Fitting a nanobody to a DNA-binding protein from Comamonadaceae

A surface made largely of loops poses an awkward chemical problem. Its charged side chains and exposed backbone groups are comfortable in water, and a binder that covers them has to replace the hydrogen bonds they give up. The site on this target, a DNA-binding protein from Comamonadaceae, mixed such groups with a few nonpolar side chains. All structures and outcomes described here came from a prediction model rather than experiment, and real binding may differ.

Target sequence: MSDSSNMAQESPEARFLQELTTGEPKVQCCQGCGKCFYFPRIQCPHCRSHDYQWVPMNRGGTVYSYSTLFGAQGSEPYNVVLVDMDDGFRLMSTCPGETMDMGWIGARVQARVDFDAQPPRLVVGKAA

Starting nanobody: EVQLVESGGGLVQAGGSLRLSCVASGITISNNLMAWYRQPPGNERDWVATIGRRSINYADSVKGRFTVSRDNAKNTLYLQMNSLEPEDTATYYCWDQYEDIWGQGTLVTVSS

Co-folded model of the target and the binder:
């Protein structure tokens, strides 16, 4: 195997995180059944194929649920959001800076890379 | 209407420099995650550099030679390209994450 792609991508999770450093998130798309999947792994959870490609993520999604979490006294509350992504998988993320309520259920959102986080991470926000 | 328009491409000798511009209209880009990509003739699009609100990252192939910057007053993203090599020949595109839009591209040709 050449060293260009294989040595740098020894695990699917490492590859996913590496792609976030460009600002354009990617996901695995199974070549056996054509379904995209998340969380990064070596085998398609739908058909068990090990044959997949990394493709740009379709960043659109619909909020399925949310929870507001309260940290230690004095810290700002944050949310955990489950999003049904248009590529057919469910993403657990956060919607920074938003106070979420029932009106968010079913709302359209966009996955975005929080590039300034250390390390970069996926978040969601209102669709553009 | 939201648009990104690249300019500044052209023919340059190896070792030379060019500065590309990406002028945004219909959005304010000052805090947006934005990126430069390039597509060499007959090849796939390659990532070049990304600028966020505070952070910047470069592809290994351009580190030390290319610099991305942003002028908020002009609503413009720049790519300063120094020490150009023939392998840098490509159409260069800017991309805005928030709107998920691309410019039409500007061609850079580096002759040996």
């Amino acid at each position: 195997m050449s060293d260009s792609s294989n040595m740098a991508q020894e695990s699917p999770e490492a590859r996913f995180l590496q792609e976030l450093t460009t600002g354009e998130p990617k996901v695995q798309c199974c070549q056996g059944c054509g379904k995209c999947f998340y969380f990064p792994r070596i085998q398609c959870p739908h058909c068990r194929s090990h044959d997949y490609q990394w493709v740009p993520m379709n960043r659109g999604g619909t909020v399925y649920s949310y929870s507001t979490l309260f940290g230690a006294q004095g810290s700002e509350p944050y949310n955990v959001v489950l999003v049904d992504m248009d590529d057919g998988f469910r993403l657990m993320s956060t919607c920074p800076g938003e106070t979420m309520d029932m009106g968010w259920i079913g709302a359209r959102v966009q996955a975005r890379v929080d590039f300034d986080a250390q390390p970069p991470r996926l978040v969601v926000g209102k669709a553009a | 209407e939201v648009q990104l328009v690249e300019s500044g491409g052209g023919l340059v000798q190896a070792g030379g420099s060019l500065r590309l511009s990406c002028v945004a209209s219909g959005i304010t880009i000052s805090n947006n995650l934005m990126a430069w990509y390039r597509q060499p003739p007959g090849n796939e699009r390659d990532w070049v550099a990304t600028i966020g609100r505070r952070s910047i990252n470069y592809a290994d192939s351009v580190k030390g030679r290319f610099t991305v910057s942003r002028d908020n007053a002009k609503n413009t993203l720049y790519l300063q390209m120094n020490s150009l090599e023939p392998e840098d020949t490509a159409t260069y595109y800017c991309w805005d994450q928030y709107e998920d839009i691309w410019g039409q591209g500007t061609l850079v040709t580096v002759s040996s």

Residues are numbered sequentially along each chain, not by an antibody scheme. The nanobody met the target with its variable loops, CDR1 to CDR3, and part of its framework. Each mutant was made from and compared with the best design so far, called the reference, which at first was the starting nanobody.

The CDR2 mutation T50→I ranked far lower. Threonine had hydrogen-bonded to the backbone of target T22 and rested against T22 and F115, whereas the mutant could not be placed on the target with confidence. Isoleucine keeps the branched shape but is larger and has no hydroxyl, so either crowding or the missing bond may have been responsible.

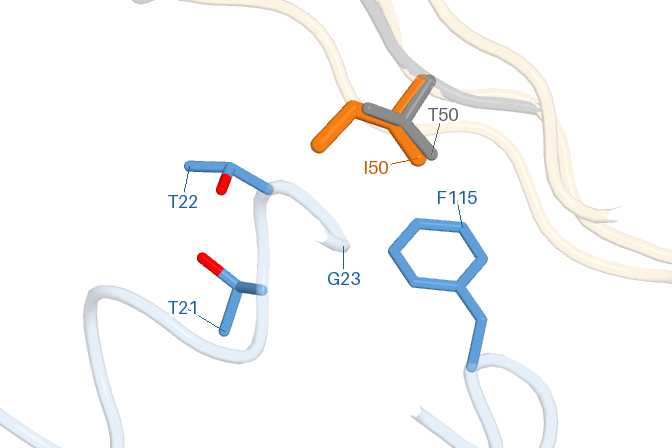
T50→I is overlaid on the reference pose, with the old side chain gray, the new one orange, and target T21, T22, G23 and F115 blue. These views use one predicted model apiece and draw its polar contacts as dashes; a bond that most other predictions lack is treated as absent in the text.

In CDR3, Y98→V was predicted to be strongly deleterious. Tyrosine had lain against target R112 and A128 while its backbone bonded to Q110. No reliable complex emerged with valine, which was perhaps too short to cover the same surface.

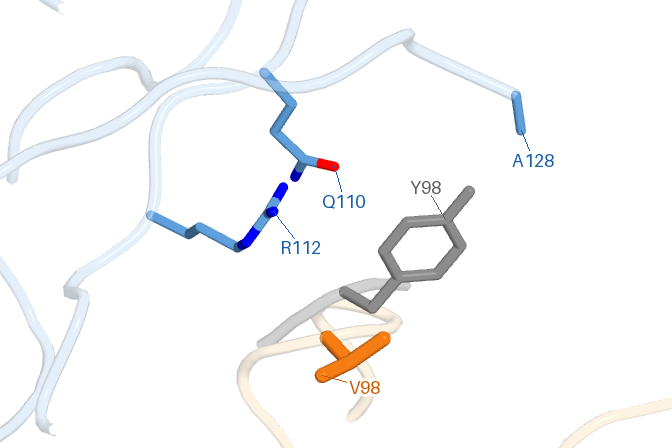
Y98→V is shown with target Q110, R112 and A128.

R54→K, in CDR2, was predicted to be neutral, and the reference kept its arginine. Both residues leaned on target D116 and hydrogen-bonded to it through their own backbone. A main-chain bond does not involve the tip of the side chain, which probably explains why one long basic residue could replace another.

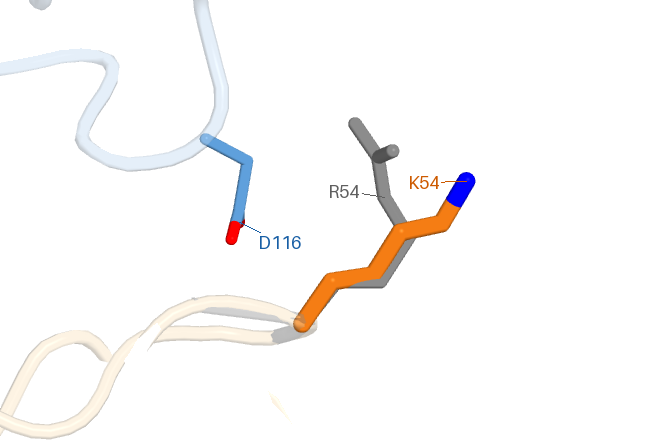
R54→K appears beside target D116.

With L33→K in CDR1, predicted affinity was far lower. Leucine had nestled against target G23, V113 and F115, a largely nonpolar patch, and the lysine mutant had no trustworthy binding mode. Burying a charge there without a partner would probably be costly.

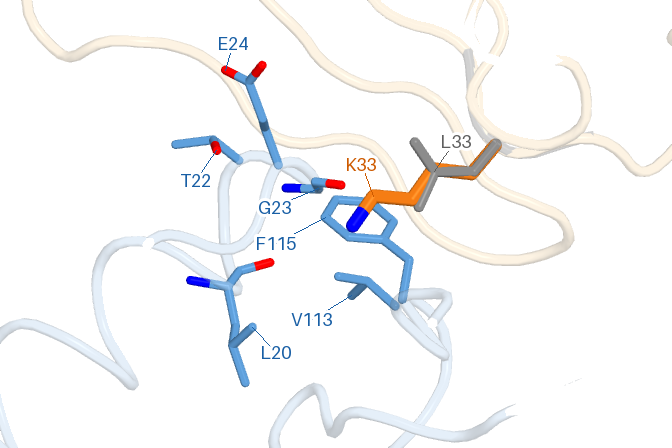
L33→K is overlaid on the reference pose near target G23, E24, V113 and F115.

The Y98→R mutant ranked far lower. Where tyrosine had covered target R112 and A128, arginine left the placement of the nanobody uncertain. It had ample length, but it lacked the ring and would have brought a positive charge close to that of R112.

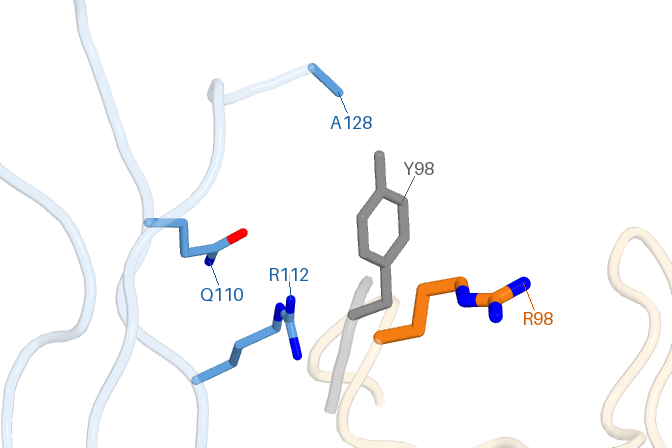
Y98→R is drawn with target Q110, R112 and A128.

T50→H made the modelled interface deteriorate sharply. The threonine's fit against target T22 and F115 gave way to a complex that could not be predicted reliably. Histidine can form hydrogen bonds too, so polarity alone seemed insufficient at this position.

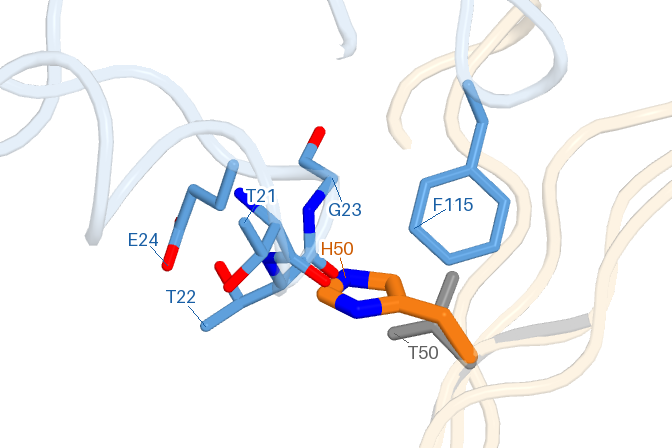
T50→H is laid onto the reference pose among target T21, T22, G23, E24 and F115.

Predicted affinity fell steeply with the CDR3 mutation W95→R. Tryptophan had spread its rings over target G23 and E24. Arginine could in principle pair with that glutamate, but no convincing arrangement appeared, suggesting that an opposite charge was no substitute for the broad ring surface.

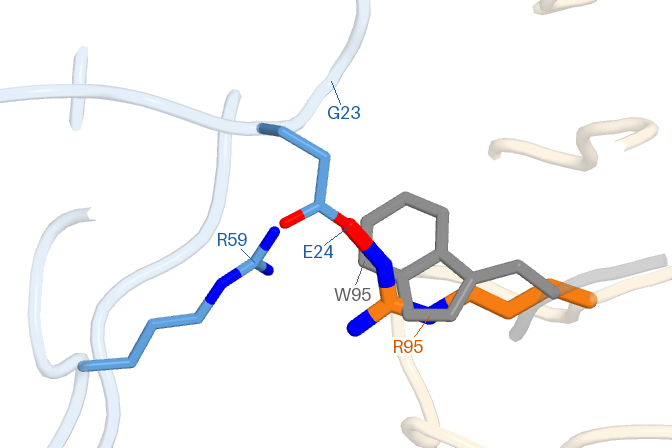
W95→R is shown near target G23, E24 and R59.

E99→H, also in CDR3, ranked higher and became the reference. Glutamate and histidine each only grazed target A128, so the contacts did not explain the gain. Removing a negative charge may have affected the loop or its electrostatic surroundings.

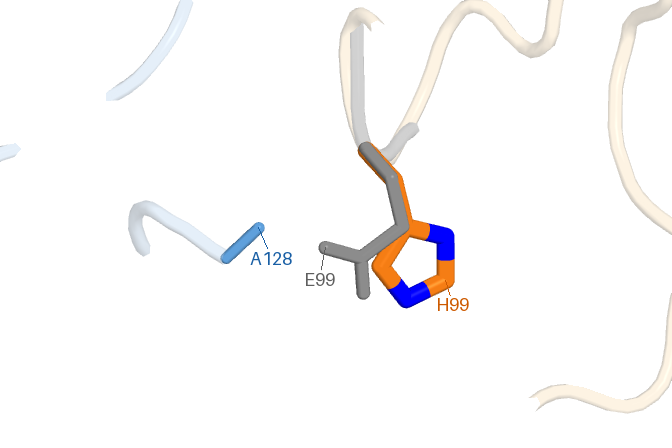
E99→H appears beside target A128.

The CDR2 mutation S55→A left the ranking about level and was not kept. Alanine gave up the serine's side-chain hydrogen bond to target D116, but preserved the backbone bond and the contact with F115 and D116. The hydroxyl seemed to add little, as often happens when water can supply an equivalent bond.

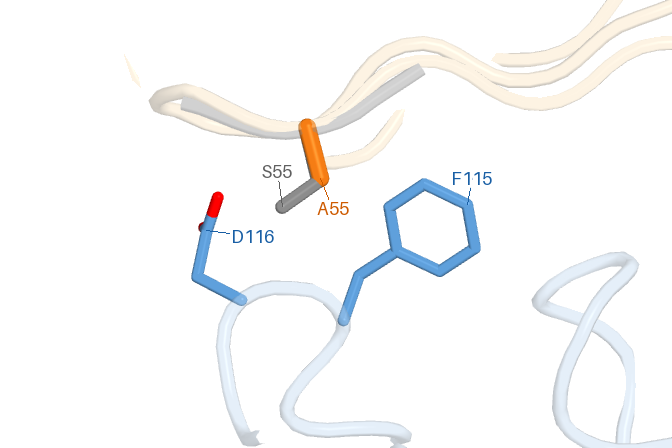
S55→A is drawn with target F115 and D116.

Q97→D in CDR3 was predicted to be neutral, so glutamine stayed. It had touched target R112, bonded to the backbone of V113 and used its own backbone to bond to R59. Aspartate instead formed salt bridges with both arginines. Meanwhile binder W47 lost a hydrogen bond to target T22, binder W95 its contact with target E24, and binder Y98 its bond to target Q110. These losses may have cancelled the benefit of pairing the charges.

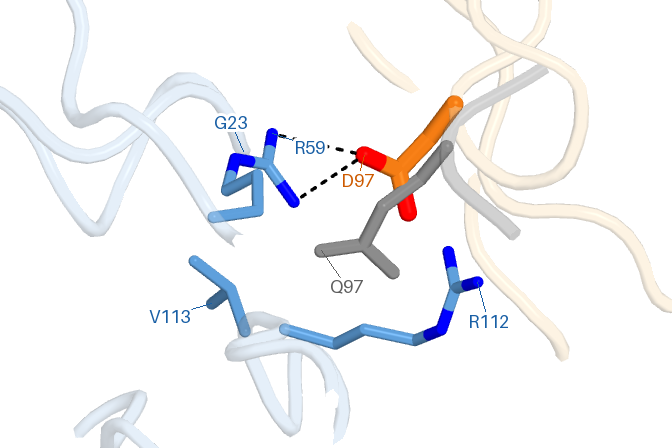
Q97→D is shown among target G23, R59, R112 and V113.

The modelled interface deteriorated greatly with W95→Y. Tryptophan had covered target G23 and E24, but the tyrosine mutant found no dependable position. Taken with the arginine result, this suggested that the size and shape of the indole mattered more than aromatic character as such.

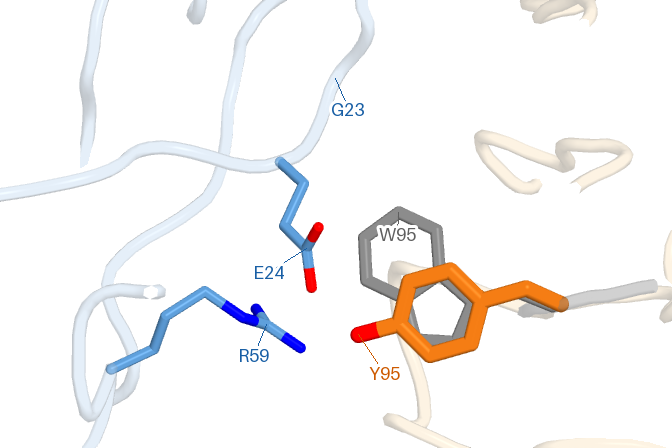
W95→Y is overlaid on the reference pose near target G23, E24 and R59.

L33→S ranked far below the reference. Serine still touched target F115 but no longer reached G23 or V113. Binder Y37, W47 and T50 gained contacts along target T21 and T22, although T50 stopped packing against T22, and binder S55 against target F115 and D116. A side chain this small probably left the space underfilled.

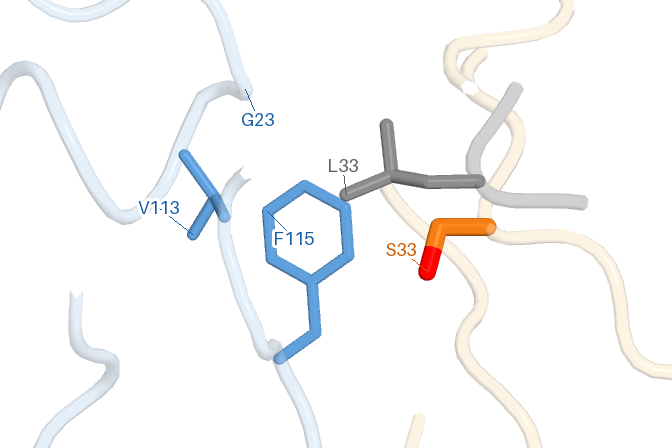
L33→S appears with target G23, V113 and F115.

L33→H was predicted to be beneficial and joined H99 in the reference. Histidine gave up the leucine's contacts with target G23 and V113, lay against D114 and F115, and hydrogen-bonded to the F115 backbone. Its flat, usually uncharged ring can pack while satisfying a backbone polar group, a combination that leucine, lysine and serine do not offer in the same way.

The neighbors adjusted as well. Binder Y37 moved its hydrogen bond from target E24 to the T22 backbone, and binder T50 moved its own from the backbone of target T22 to that of T21. Binder W47 lost its bond to target T22 and gained contact with T21. The benefit may therefore have come partly from a reseating of the interface.

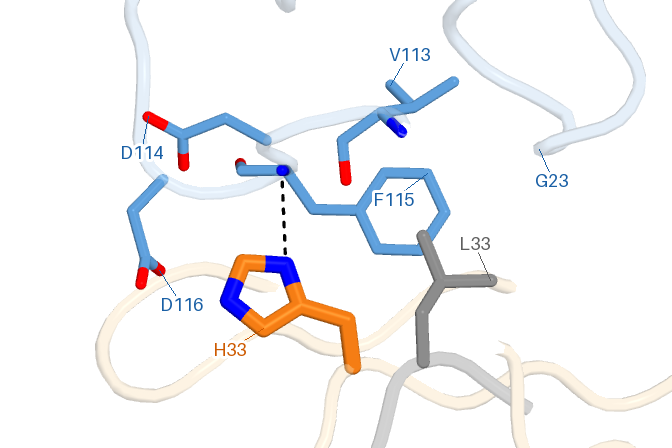
L33→H is shown with target G23, V113, D114, F115 and D116.

Predicted affinity was higher with I51→V in CDR2, and this mutation was carried forward. Either residue merely brushed target F115, and elsewhere binder W95 lost contact with target G23. Nothing in these contacts accounted for the gain, though the smaller side chain might have altered packing within the nanobody.

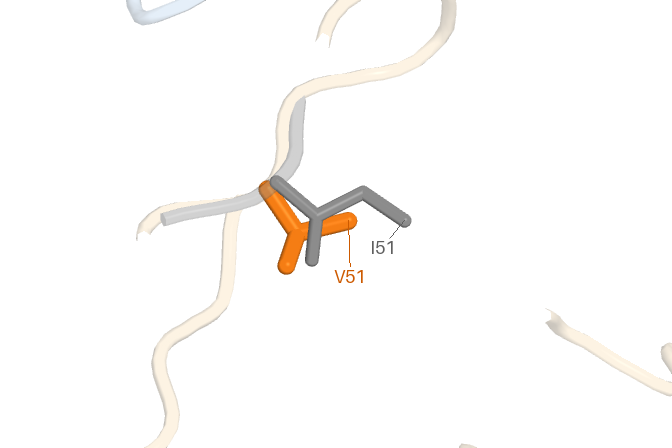
I51→V is shown with no target residue close enough to be drawn.

T50→S was predicted to be severely deleterious. In the reference, threonine bonded to the backbone of target T21 and pressed against T22 and F115. Serine retained a hydroxyl, yet its complex could not be modelled with confidence. Together with the isoleucine and histidine mutants, this implied a tight space suited to both the hydroxyl and the methyl group of threonine.

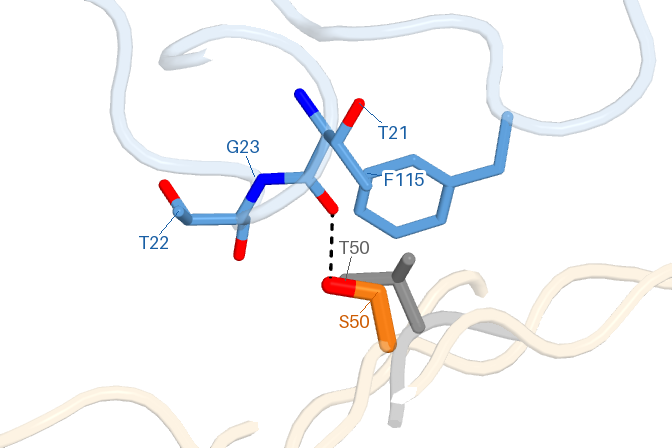
T50→S is drawn among target T21, T22, G23 and F115.

The reversion H33→L, now in the presence of V51, ranked far lower. Leucine touched target G23 and F115, but lacked the contact with D114 and the bond to the F115 backbone. Binder Y37 and T50 returned to their earlier hydrogen-bond partners, target E24 and T22, and binder W47 drew away from target T21. This supported the idea that position 33 influenced how the neighboring residues sat.

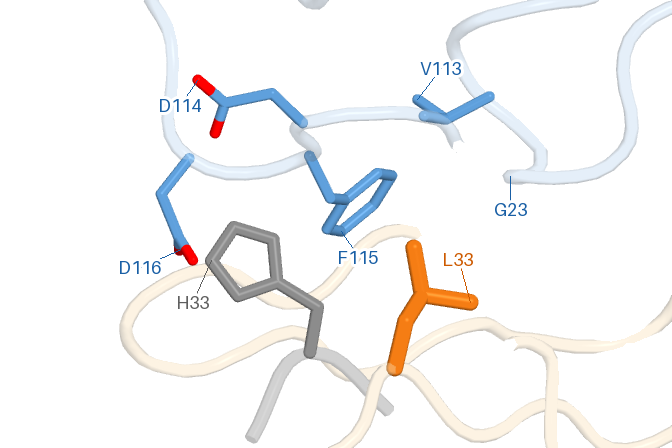
H33→L appears with target G23, V113, D114, F115 and D116.

Y98→V, repeated on the reference carrying H33, V51 and H99, lowered predicted affinity and was not kept. Tyrosine had rested on target R112 and A128, with its backbone now bonded to R112. Valine scarcely reached R112, and binder H99 lost the packing it had by then acquired against target A128. The penalty was milder than in the starting nanobody, perhaps because the rest of the interface now held the complex in place better.

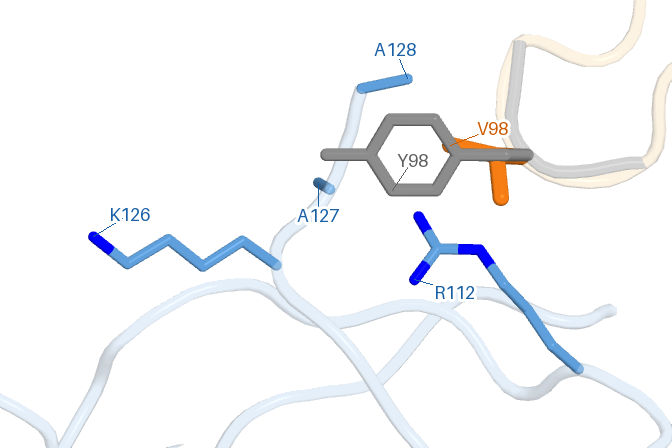
Y98→V is shown near target R112, K126, A127 and A128.

With G52→N in CDR2, the modelled interface deteriorated severely. Glycine had made only glancing contact with target F115 and D116, and the asparagine mutant had no well-defined position on the target. An added side chain may have crowded those residues, or distorted the adjoining binder backbone that bonded to D116.

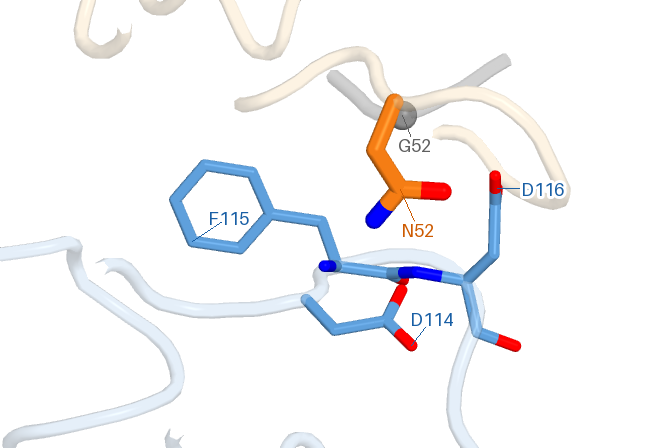
G52→N is laid onto the reference pose beside target D114, F115 and D116.

The best design overall combined L33→H, I51→V and E99→H. It ranked far higher than the starting nanobody, and its interface was predicted with confidence.

Final nanobody: EVQLVESGGGLVQAGGSLRLSCVASGITISNNHMAWYRQPPGNERDWVATVGRRSINYADSVKGRFTVSRDNAKNTLYLQMNSLEPEDTATYYCWDQYHDIWGQGTLVTVSS

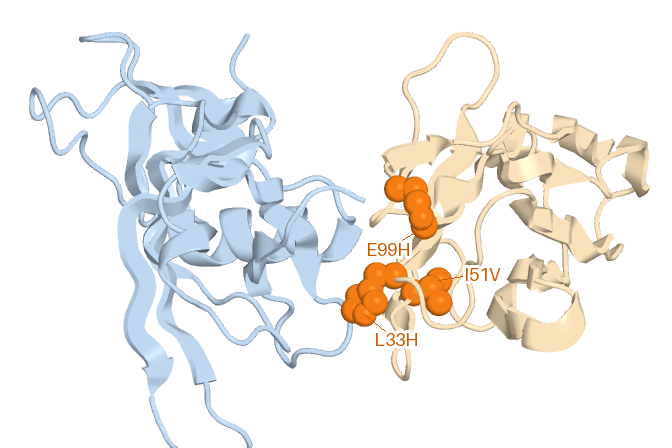
The whole final complex is shown with the target pale blue, the binder pale orange, and the side chains that differ from the start as orange spheres.

The predictions favored a binder that satisfied this target's exposed backbone while fitting closely around F115. That meant histidine at binder position 33, against target D114 and F115, and threonine at 50, between target T21, T22 and F115. Framework Y37 and W47 accompanied them along target T21 to E24, though neither was varied. In CDR2, glycine was preferred to asparagine at 52, and the backbone of positions 53 to 55 held target D116, with conservative changes tolerated at 54 and 55.

In CDR3, the predictions favored large aromatic side chains: tryptophan at 95, which ended up against target R59, and tyrosine at 98, over target R112 and A128. Position 97 accepted glutamine or aspartate beside the target's arginines. Valine at 51 and histidine at 99 were predicted to help, for reasons the contacts left unclear. The changes to avoid, by these predictions, were lysine or serine at 33, arginine or smaller side chains at 95 and 98, added bulk at 52, and even close substitutes for threonine at 50.